Engineer: The target is a putative peptidyl-prolyl cis-trans isomerase from Staphylococcus epidermidis.

Target sequence: MTNYPQLNKEIQDNEIKVVMHTNKGDMTFKLFPDIAPKTVENFVTHSKNGYYDGVTFHRVINDFMVQGGDPTATGMGGESIYGSAFEDEFSLEAFNLYGALSMANAGPNTNGSQFFIVQMKEVPENMLSQLADGGWPQPIVEAYGEKGGTPWLDQKHTVFGQLIEGESTLEDIANTKVGAQDKPVYDVVIESIDVEE

Starting minibinder: SKYDVDVDSLSQEELVDLIIELIKEIESGEAEDVEEASALLRRALEKALEDKNITISEDYLDFLTDPEGIRSFDRLGSAENQVDLMKVVFGNN

This is the structural model for those sequences.
Amino acid sequence: MTNYPQLNKEIQDNEIKVVMHTNKGDMTFKLFPDIAPKTVENFVTHSKNGYYDGVTFHRVINDFMVQGGDPTATGMGGESIYGSAFEDEFSLEAFNLYGALSMANAGPNTNGSQFFIVQMKEVPENMLSQLADGGWPQPIVEAYGEKGGTPWLDQKHTVFGQLIEGESTLEDIANTKVGAQDKPVYDVVIESIDVEE
Amino acid sequence: SKYDVDVDSLSQEELVDLIIELIKEIESGEAEDVEEASALLRRALEKALEDKNITISEDYLDFLTDPEGIRSFDRLGSAENQVDLMKVVFGNN
Repeated sequence: MTNYPQLNKEIQDNEIKVVMHTNKGDMTFKLFPDIAPKTVENFVTHSKNGYYDGVTFHRVINDFMVQGGDPTATGMGGESIYGSAFEDEFSLEAFNLYGALSMANAGPNTNGSQFFIVQMKEVPENMLSQLADGGWPQPIVEAYGEKGGTPWLDQKHTVFGQLIEGESTLEDIANTKVGAQDKPVYDVVIESIDVEE
Repeated sequence: SKYDVDVDSLSQEELVDLIIELIKEIESGEAEDVEEASALLRRALEKALEDKNITISEDYLDFLTDPEGIRSFDRLGSAENQVDLMKVVFGNN
């Protein structure tokens, strides 16, 4: 049993595998329904119903994150499967590490359909020391130091999955040419998301 | 101009205080000139990062200093997240 499912690339019985097919390549994630049950249900249901098919990564910030899941591609759109915004599902077991699949929002309990993938490759050394002093678990502090991530987003964005394959695809997306408001000049498109049950 | 500040003359504590003040002014809509406030914010942040030998991408620096991101409902760019980042990276205010 692992207390930190993101630190193990093997998919456990209580986890869900998804493959996101993009025009830049594939990314494979494992999802955490025990940690973020409503968030995972929302993402899986949208994926199976084709809600994300043809949706872009409309906001890409190299060395930070790539954001998508808004069918309007404006940052203002996207709906949950529940018909309204839904609550955050924060955990002491899942963190905004490099490759984390995490929910975008407009403040507490405003989750819709938008998500981001963490791509920041380095956490500054003084930040790592403050995480340790701040009570972040030692394995997580070590993972932030080894892989990178965005620890200041912890407990503010629901982490519901982790990239386990396709780091080269994530990096290719992050390095795409962007224009105004960090929108890719050439669309980065989610072609489909396969859910393995 | 209120925004004609020599950031090279400021201590790190003064830089962090200035950065947090500018973020709050831009978020609240109280900045007298949002373009000048954003430019000063960028210079102050660049200096603070340089003094700490921290390198971040130009894209991320643009994101941190974008007035539209600071004022947006998108929490990833919100003033709250950026103030928390300042506290974690540069210490408490």

Analyst: Every structure and every effect on binding here is computed, not measured.

Engineer: Tell me plainly whether S57H, in a binder loop, is predicted to help or harm binding.

Analyst: The starting design has no reliable placement on the target, so the partners of S57 are unknown. The predicted effect is neither, really. The placement is still uncertain with histidine, and the starting design remains our reference.

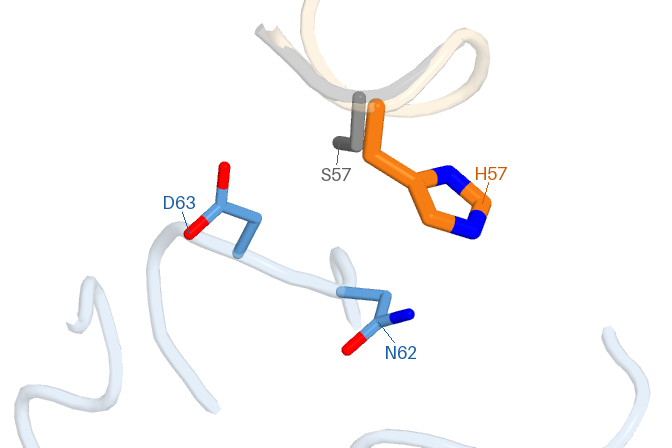
S57H near target N62 and D63, with the old side chain in gray, the new one in orange and target residues in blue. Here and below, any dashes link polar atoms that lie close in one sampled model; some don't hold up in repeat predictions, and the text doesn't count them.

Engineer: If the binder carried V89L in helix 5, where we cannot yet assign contacts, would its predicted binding get stronger?

Analyst: Yes, it is predicted to get stronger. The binder now takes a defined position, with L89 against target P124 and M127 and its backbone hydrogen-bonded to target N126. Leucine reaches one carbon farther than valine, probably enough to meet this nonpolar patch. This design becomes the reference.

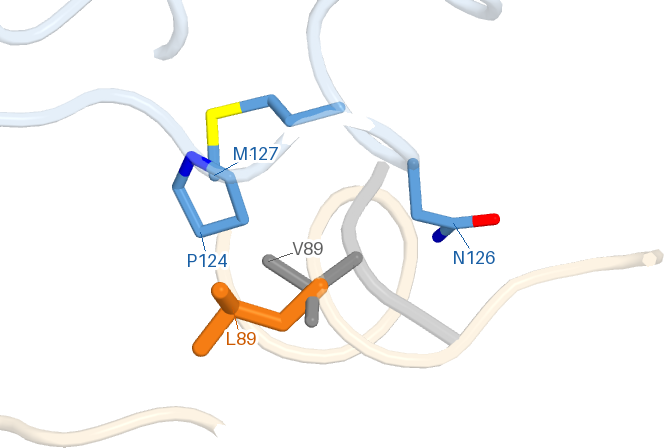
V89L beside target P124, N126 and M127.

Engineer: E36, in binder helix 2, has no consistent partner on the target. Would ordering E36K be expected to give me a better binder?

Analyst: No, an equivalent binder is predicted. Lysine finds no partner either, so the charge reversal probably lies too far from the interface to matter. The reference keeps E36.

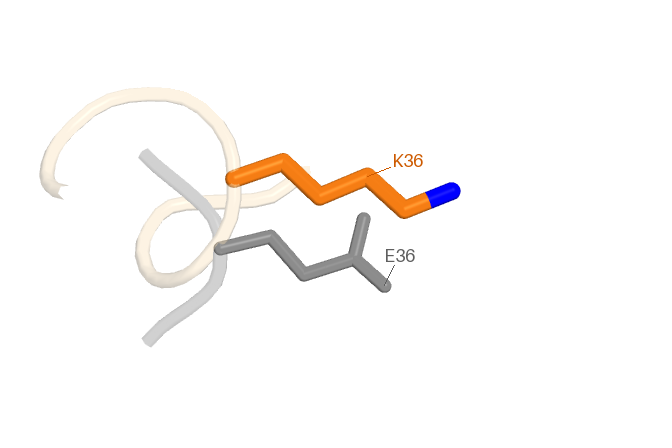
E36K, with no target residue close enough to be drawn.

Engineer: Binder loop residue I56 makes no regular contact, while N81 in helix 5 touches target L153 and hydrogen-bonds to target K156. Could I56T+N81M give a tighter predicted hold?

Analyst: No, the modelled hold stays similar. T56 grazes target D63, and M81 lies against target W152, L153 and K156 without the hydrogen bond. Elsewhere, binder S57, D59 and E68 gain contacts while Y60 and R75 lose some. These changes may cancel out, and neither mutation is kept.

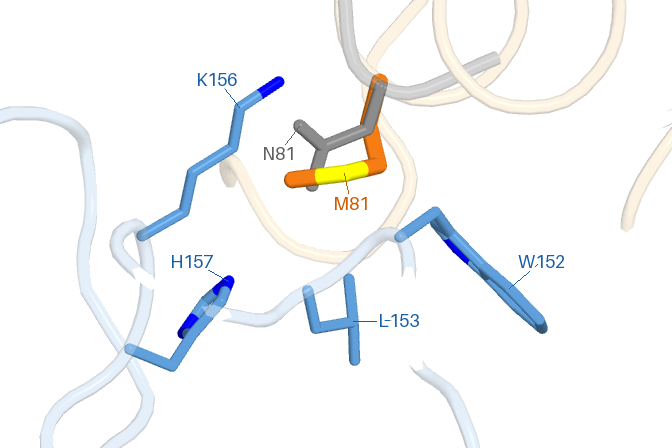
N81M among target W152, L153, K156 and H157.

Engineer: Binder loop residue R75 lies along target N105, G107, P108, K156 and H157, with a backbone-to-backbone hydrogen bond to N105. Good or bad for predicted binding: R75W?

Analyst: Bad, by the prediction. The binder no longer settles reliably on the target, so there are no new contacts to inspect. Tryptophan's rigid double ring may be too bulky for this spot among the target's loops. R75 stays.

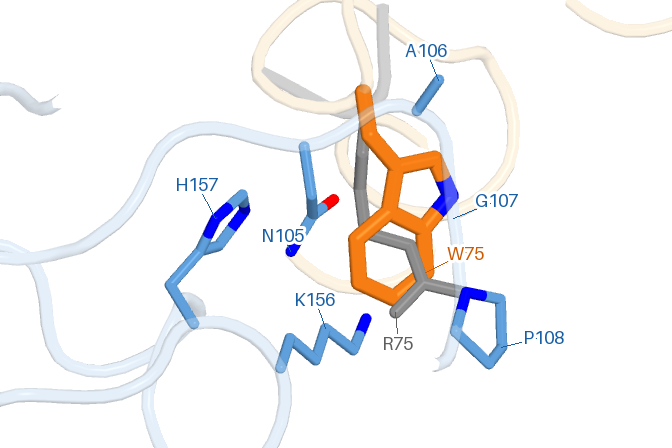
R75W with target N105 through P108, K156 and H157.

Engineer: For that same arginine and its partners, tell me plainly whether R75F helps or harms modelled binding.

Analyst: Neither, really, as modelled. F75 preserves the backbone bond to target N105 and touches N105, A106, G107, K156 and H157. An aromatic ring is therefore tolerated, which suggests that tryptophan's difficulty is size or shape rather than lost charge. The reference is unchanged.

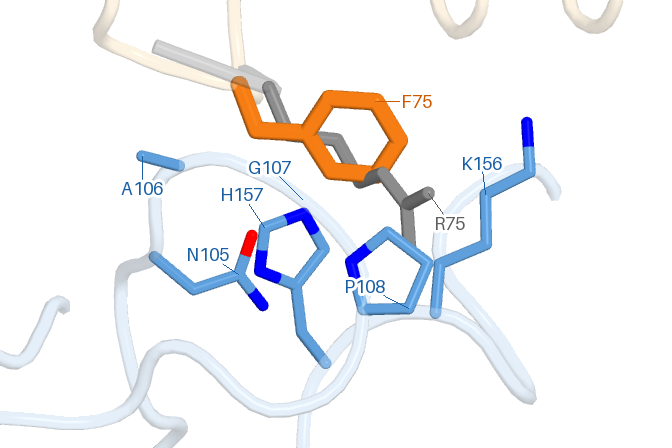
R75F with target N105 through P108, K156 and H157.

Engineer: L85 in binder helix 5 rests on target W152. With L85N, would predicted binding get stronger?

Analyst: No, it is predicted to weaken instead, and the binder's placement becomes uncertain. Asparagine is close to leucine in size, but its polar amide is probably a poor substitute for hydrocarbon against a tryptophan ring. We keep L85.

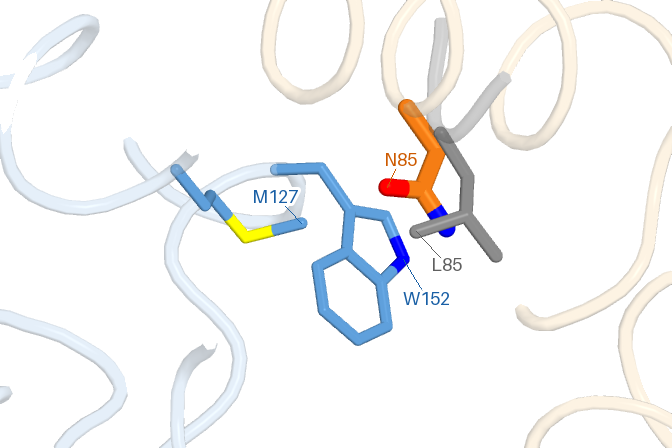
L85N near target M127 and W152.

Engineer: Binder loop residue F73 only brushes target N105, A106 and G107, and V88 in helix 5 touches target M127. Should I expect a better binder from ordering F73P+V88M?

Analyst: Yes, a far better binder is predicted. P73 brushes the same residues, while M88 reaches target M127, Q130, L131, P151 and W152. A long, flexible side chain filling this largely hydrophobic patch is a plausible explanation, but proline may also stiffen its loop, and this design cannot separate the two. Both mutations enter the reference.

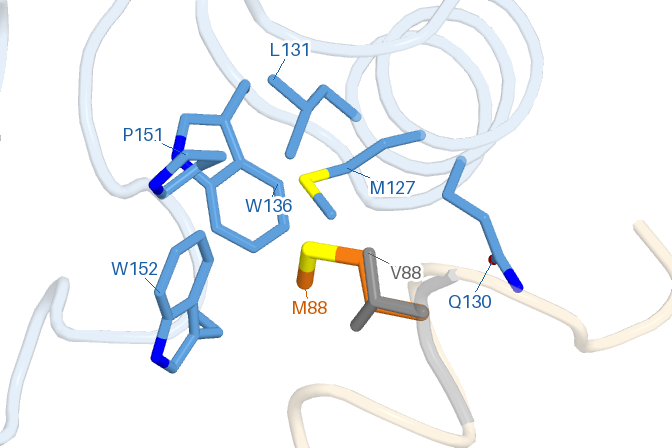
V88M among target M127, Q130, L131, W136, P151 and W152.

Engineer: Binder R75 now touches target N105, G107, K156 and H157, bonding to the backbones of N105 and K156. The binder's terminal N93 hydrogen-bonds to target S129 and Q130. Could R75E+N93Q tighten the predicted hold?

Analyst: No, the computed hold stays similar. E75 loses target K156 but retains the other contacts, including the backbone bond to N105. Q93 has no lasting partner. Tolerance of a reversed charge suggests that binder position 75 relies more on its backbone than on being positive. Neither mutation is carried forward.

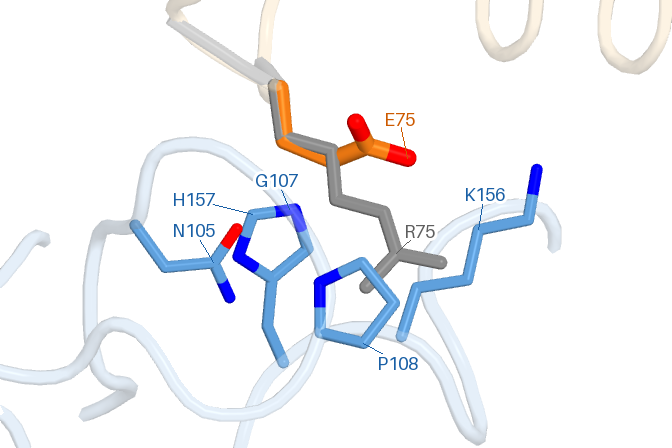
R75E beside target N105, G107, P108, K156 and H157.

Engineer: Binder M88 spans target M127, Q130, L131, P151 and W152. Is M88L good or bad for predicted binding?

Analyst: Neither good nor bad in the prediction. Leucine gives up target Q130 and P151 but still reaches M127, L131 and W152, which may be the essential part of the patch. The reference retains methionine.

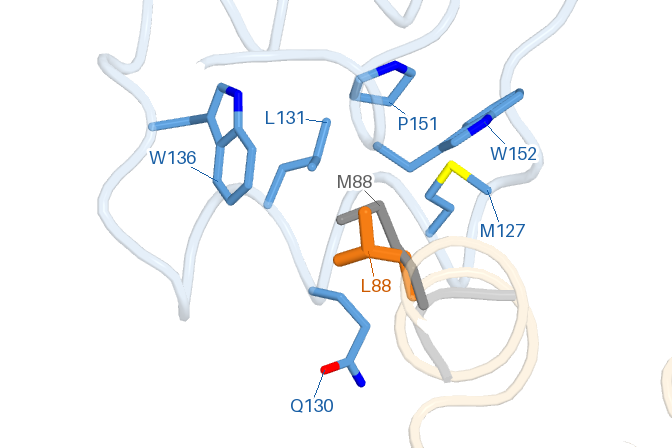
M88L among target M127, Q130, L131, W136, P151 and W152.

Engineer: Binder L85 still rests on target W152. Tell me plainly whether L85N helps or harms predicted binding with P73 and M88 present.

Analyst: It harms predicted binding slightly. This time the binder stays in position and N85 touches target W152, although binder R75 loses its bond to the target K156 backbone. Binder M88 also covers that tryptophan and may cushion the loss of leucine. L85 stays.

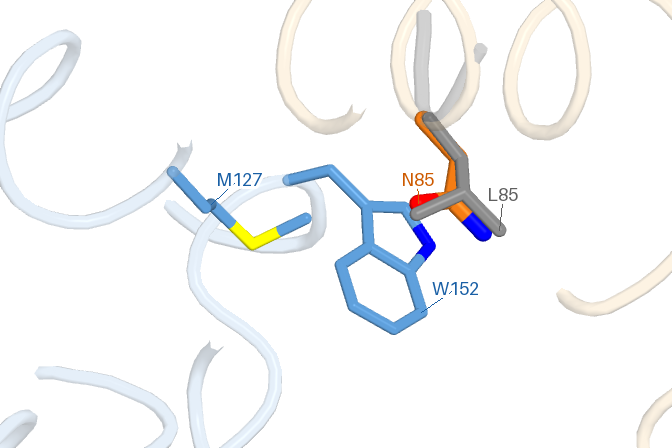
L85N next to target M127 and W152.

Engineer: Y60 in binder helix 3 contacts target I61, F64, M120 and W152, and binder M88 covers the patch around target M127 and W152. Would Y60K+M88V strengthen predicted binding?

Analyst: No, it is predicted to weaken greatly, leaving no dependable placement. One mutation puts a charge against nonpolar residues and the other shortens a hydrophobic side chain. Either could hurt, and their shares cannot be assigned from this pair. Both are dropped.

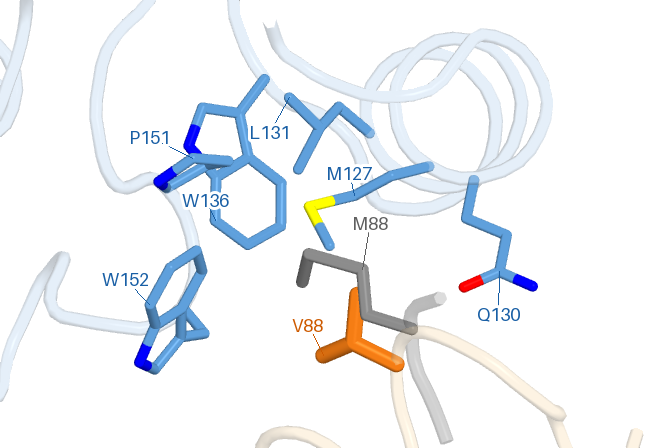
M88V with target M127, Q130, L131, W136, P151 and W152.

Engineer: The backbone of binder loop residue G91 hydrogen-bonds to target N126. Would ordering G91I give me a better predicted binder?

Analyst: No, an equivalent one is expected. The backbone of I91 bonds to target Q130 instead, and the added side chain finds nothing to nestle against. The binder's tail seems just to exchange polar contacts, so G91 remains.

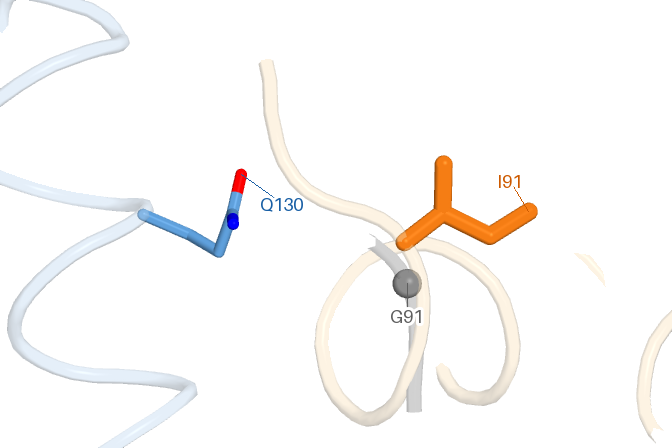
G91I beside target Q130.

Engineer: F63 in binder helix 3 sits against target R59, I61 and F64. Could F63V give a tighter modelled hold?

Analyst: No, a looser hold is predicted. V63 reaches only target I61, and binder L76 and L89 lose touch with target L153 and P124, respectively. Valine is hydrophobic too, but apparently too small to replace a ring that spans this surface. We keep F63.

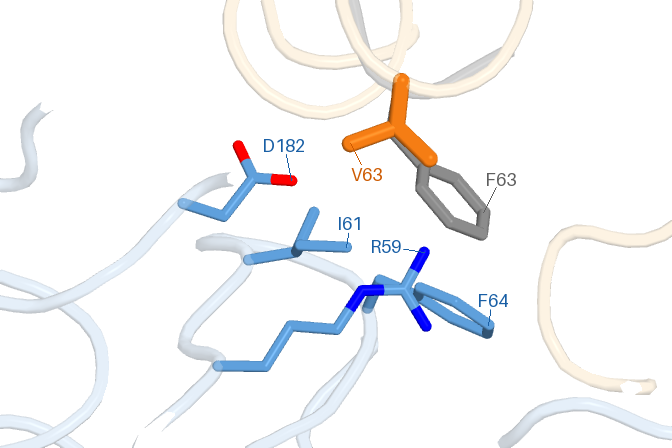
F63V near target R59, I61, F64 and D182.

Engineer: Binder loop residue D74 forms a salt bridge with target R59. Good or bad for computed binding: D74Q?

Analyst: Neither good nor bad, as computed. The salt bridge goes, but Q74 touches target G75 and hydrogen-bonds to its backbone, while binder L76 picks up target F64. The new contacts may compensate, or the bridge may contribute little. D74 stays in the reference.

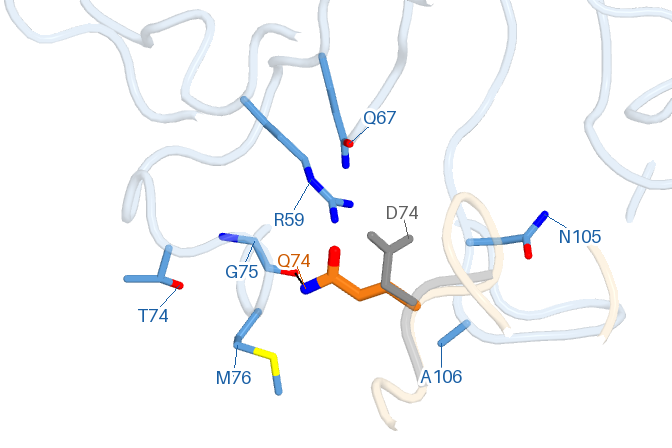
D74Q with nearby target residues, including R59, Q67 and G75.

Engineer: Binder M88 covers target M127, Q130, L131, P151 and W152. Binder L89 touches target P124 and M127, with a backbone bond to N126. Tell me plainly whether M88V+L89V is predicted to help or harm.

Analyst: It harms predicted binding greatly. V88 touches only target M127, and V89 retains only the backbone bond. Short, beta-branched valines probably cannot reach across this surface, and they also favor helices less. Neither is kept.

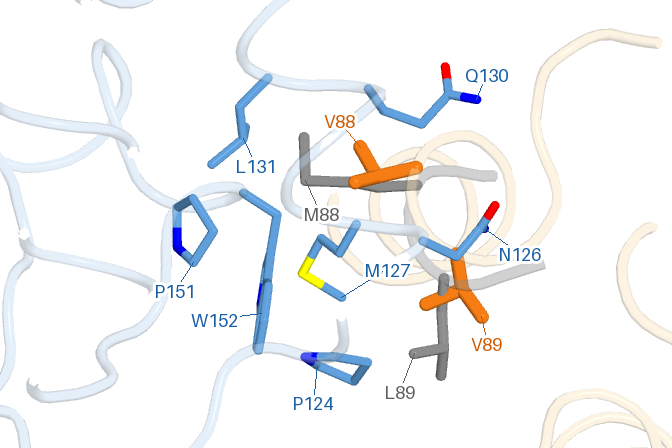
M88V+L89V facing target P124, N126, M127, Q130, L131, P151 and W152.

Engineer: Binder Y60 lies against target I61, F64, M120 and W152. If the binder carried Y60L, would its predicted binding get stronger?

Analyst: Yes, stronger binding is predicted. L60 touches just target F64 and M120, while binder M88 gains target W136. The contacts alone do not explain the gain, since that W136 contact also appears in designs that do not improve. Perhaps a compact, nonpolar side chain fits more comfortably than tyrosine. Y60L joins the reference.

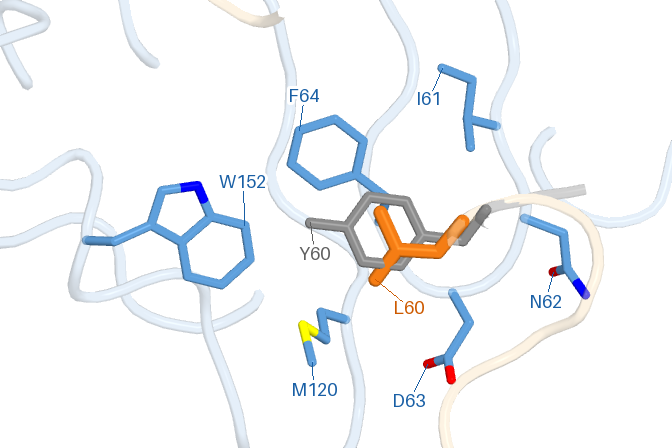
Y60L among target I61 through F64, M120 and W152.

Engineer: E80 in binder helix 5 only grazes target K156. Would ordering E80G be expected to give me a better binder?

Analyst: No, a worse binder is predicted. G80 has no persistent contact, and binder R75 loses target K156 and H157, although binder D59 and E68 gain contacts. Glycine may loosen the helix, and removing the negative charge may reduce attraction to the target's lysine. E80 stays.

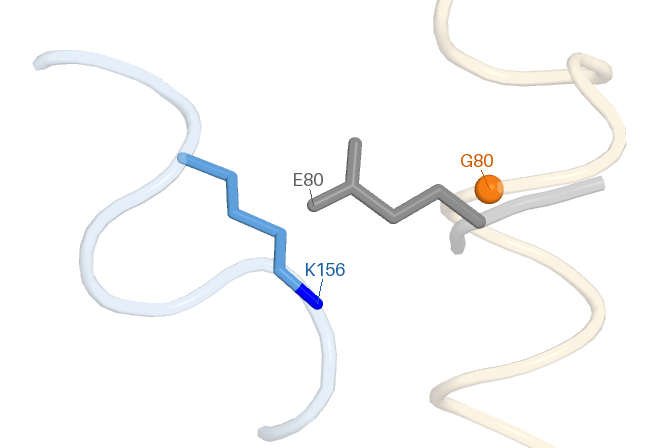
E80G near target K156.

Engineer: Binder M88 now contacts target M127, L131, W136, P151 and W152. Could M88V alone tighten the predicted hold?

Analyst: No, the modelled hold is looser. V88 retains only target M127, and binder L60 loses target M120. With binder P73 still present, this isolates position 88 and supports the idea that its reach matters. The reference keeps M88.

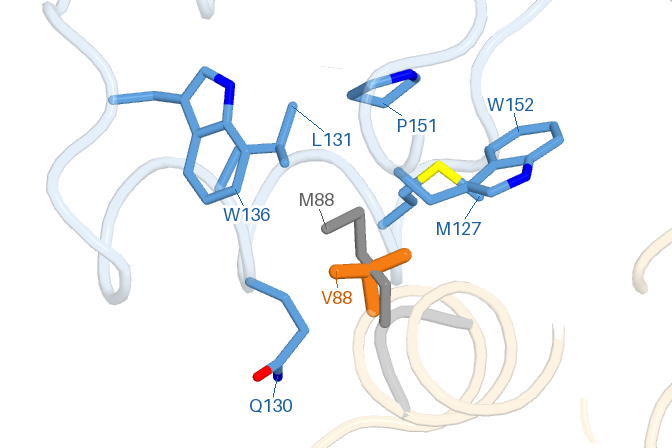
M88V beside target M127, Q130, L131, W136, P151 and W152.

Engineer: Which design ranks highest overall?

Analyst: The one carrying Y60L+F73P+V88M+V89L, which has a well-defined modelled interface and is predicted to bind far better than the start.

Its sequence: SKYDVDVDSLSQEELVDLIIELIKEIESGEAEDVEEASALLRRALEKALEDKNITISEDLLDFLTDPEGIRSPDRLGSAENQVDLMKMLFGNN

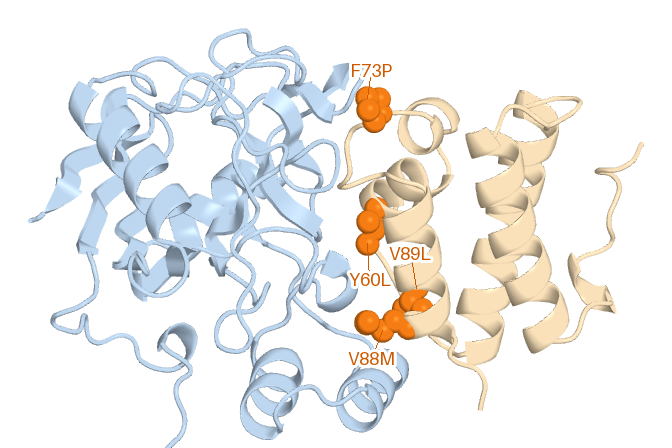
The whole final complex, with the target in pale blue, the binder in pale orange and side chains that differ from the start as orange spheres.

Engineer: What does this target want from a binder?

Analyst: The predictions favor well-fitted hydrophobic side chains in two areas. On binder helix 5, they favor methionine or leucine at 88 to reach target M127, L131 and W152, leucine at 89 for target P124 and M127, and leucine at 85 for target W152. On helix 3, they favor phenylalanine at 63 across target R59, I61 and F64, and leucine over tyrosine at 60, against target F64 and M120.

Between these helices, binder position 75 pairs its backbone with target N105 and accepts arginine, phenylalanine or glutamate. Binder L76 lies against target M65, F116, L153 and H157, and binder D84 forms a salt bridge with target K156, but neither is varied, so their importance is untested. Binder P73 is never tested alone.

The predictions argue against valine at binder positions 63, 88 and 89, asparagine at 85, tryptophan at 75 and glycine at 80. Lysine at 60 is suspect, though seen only in a pair. Rearranging polar contacts at 74, 81 or the tail changes little in predicted binding, so the fit of the hydrophobic side chains comes first.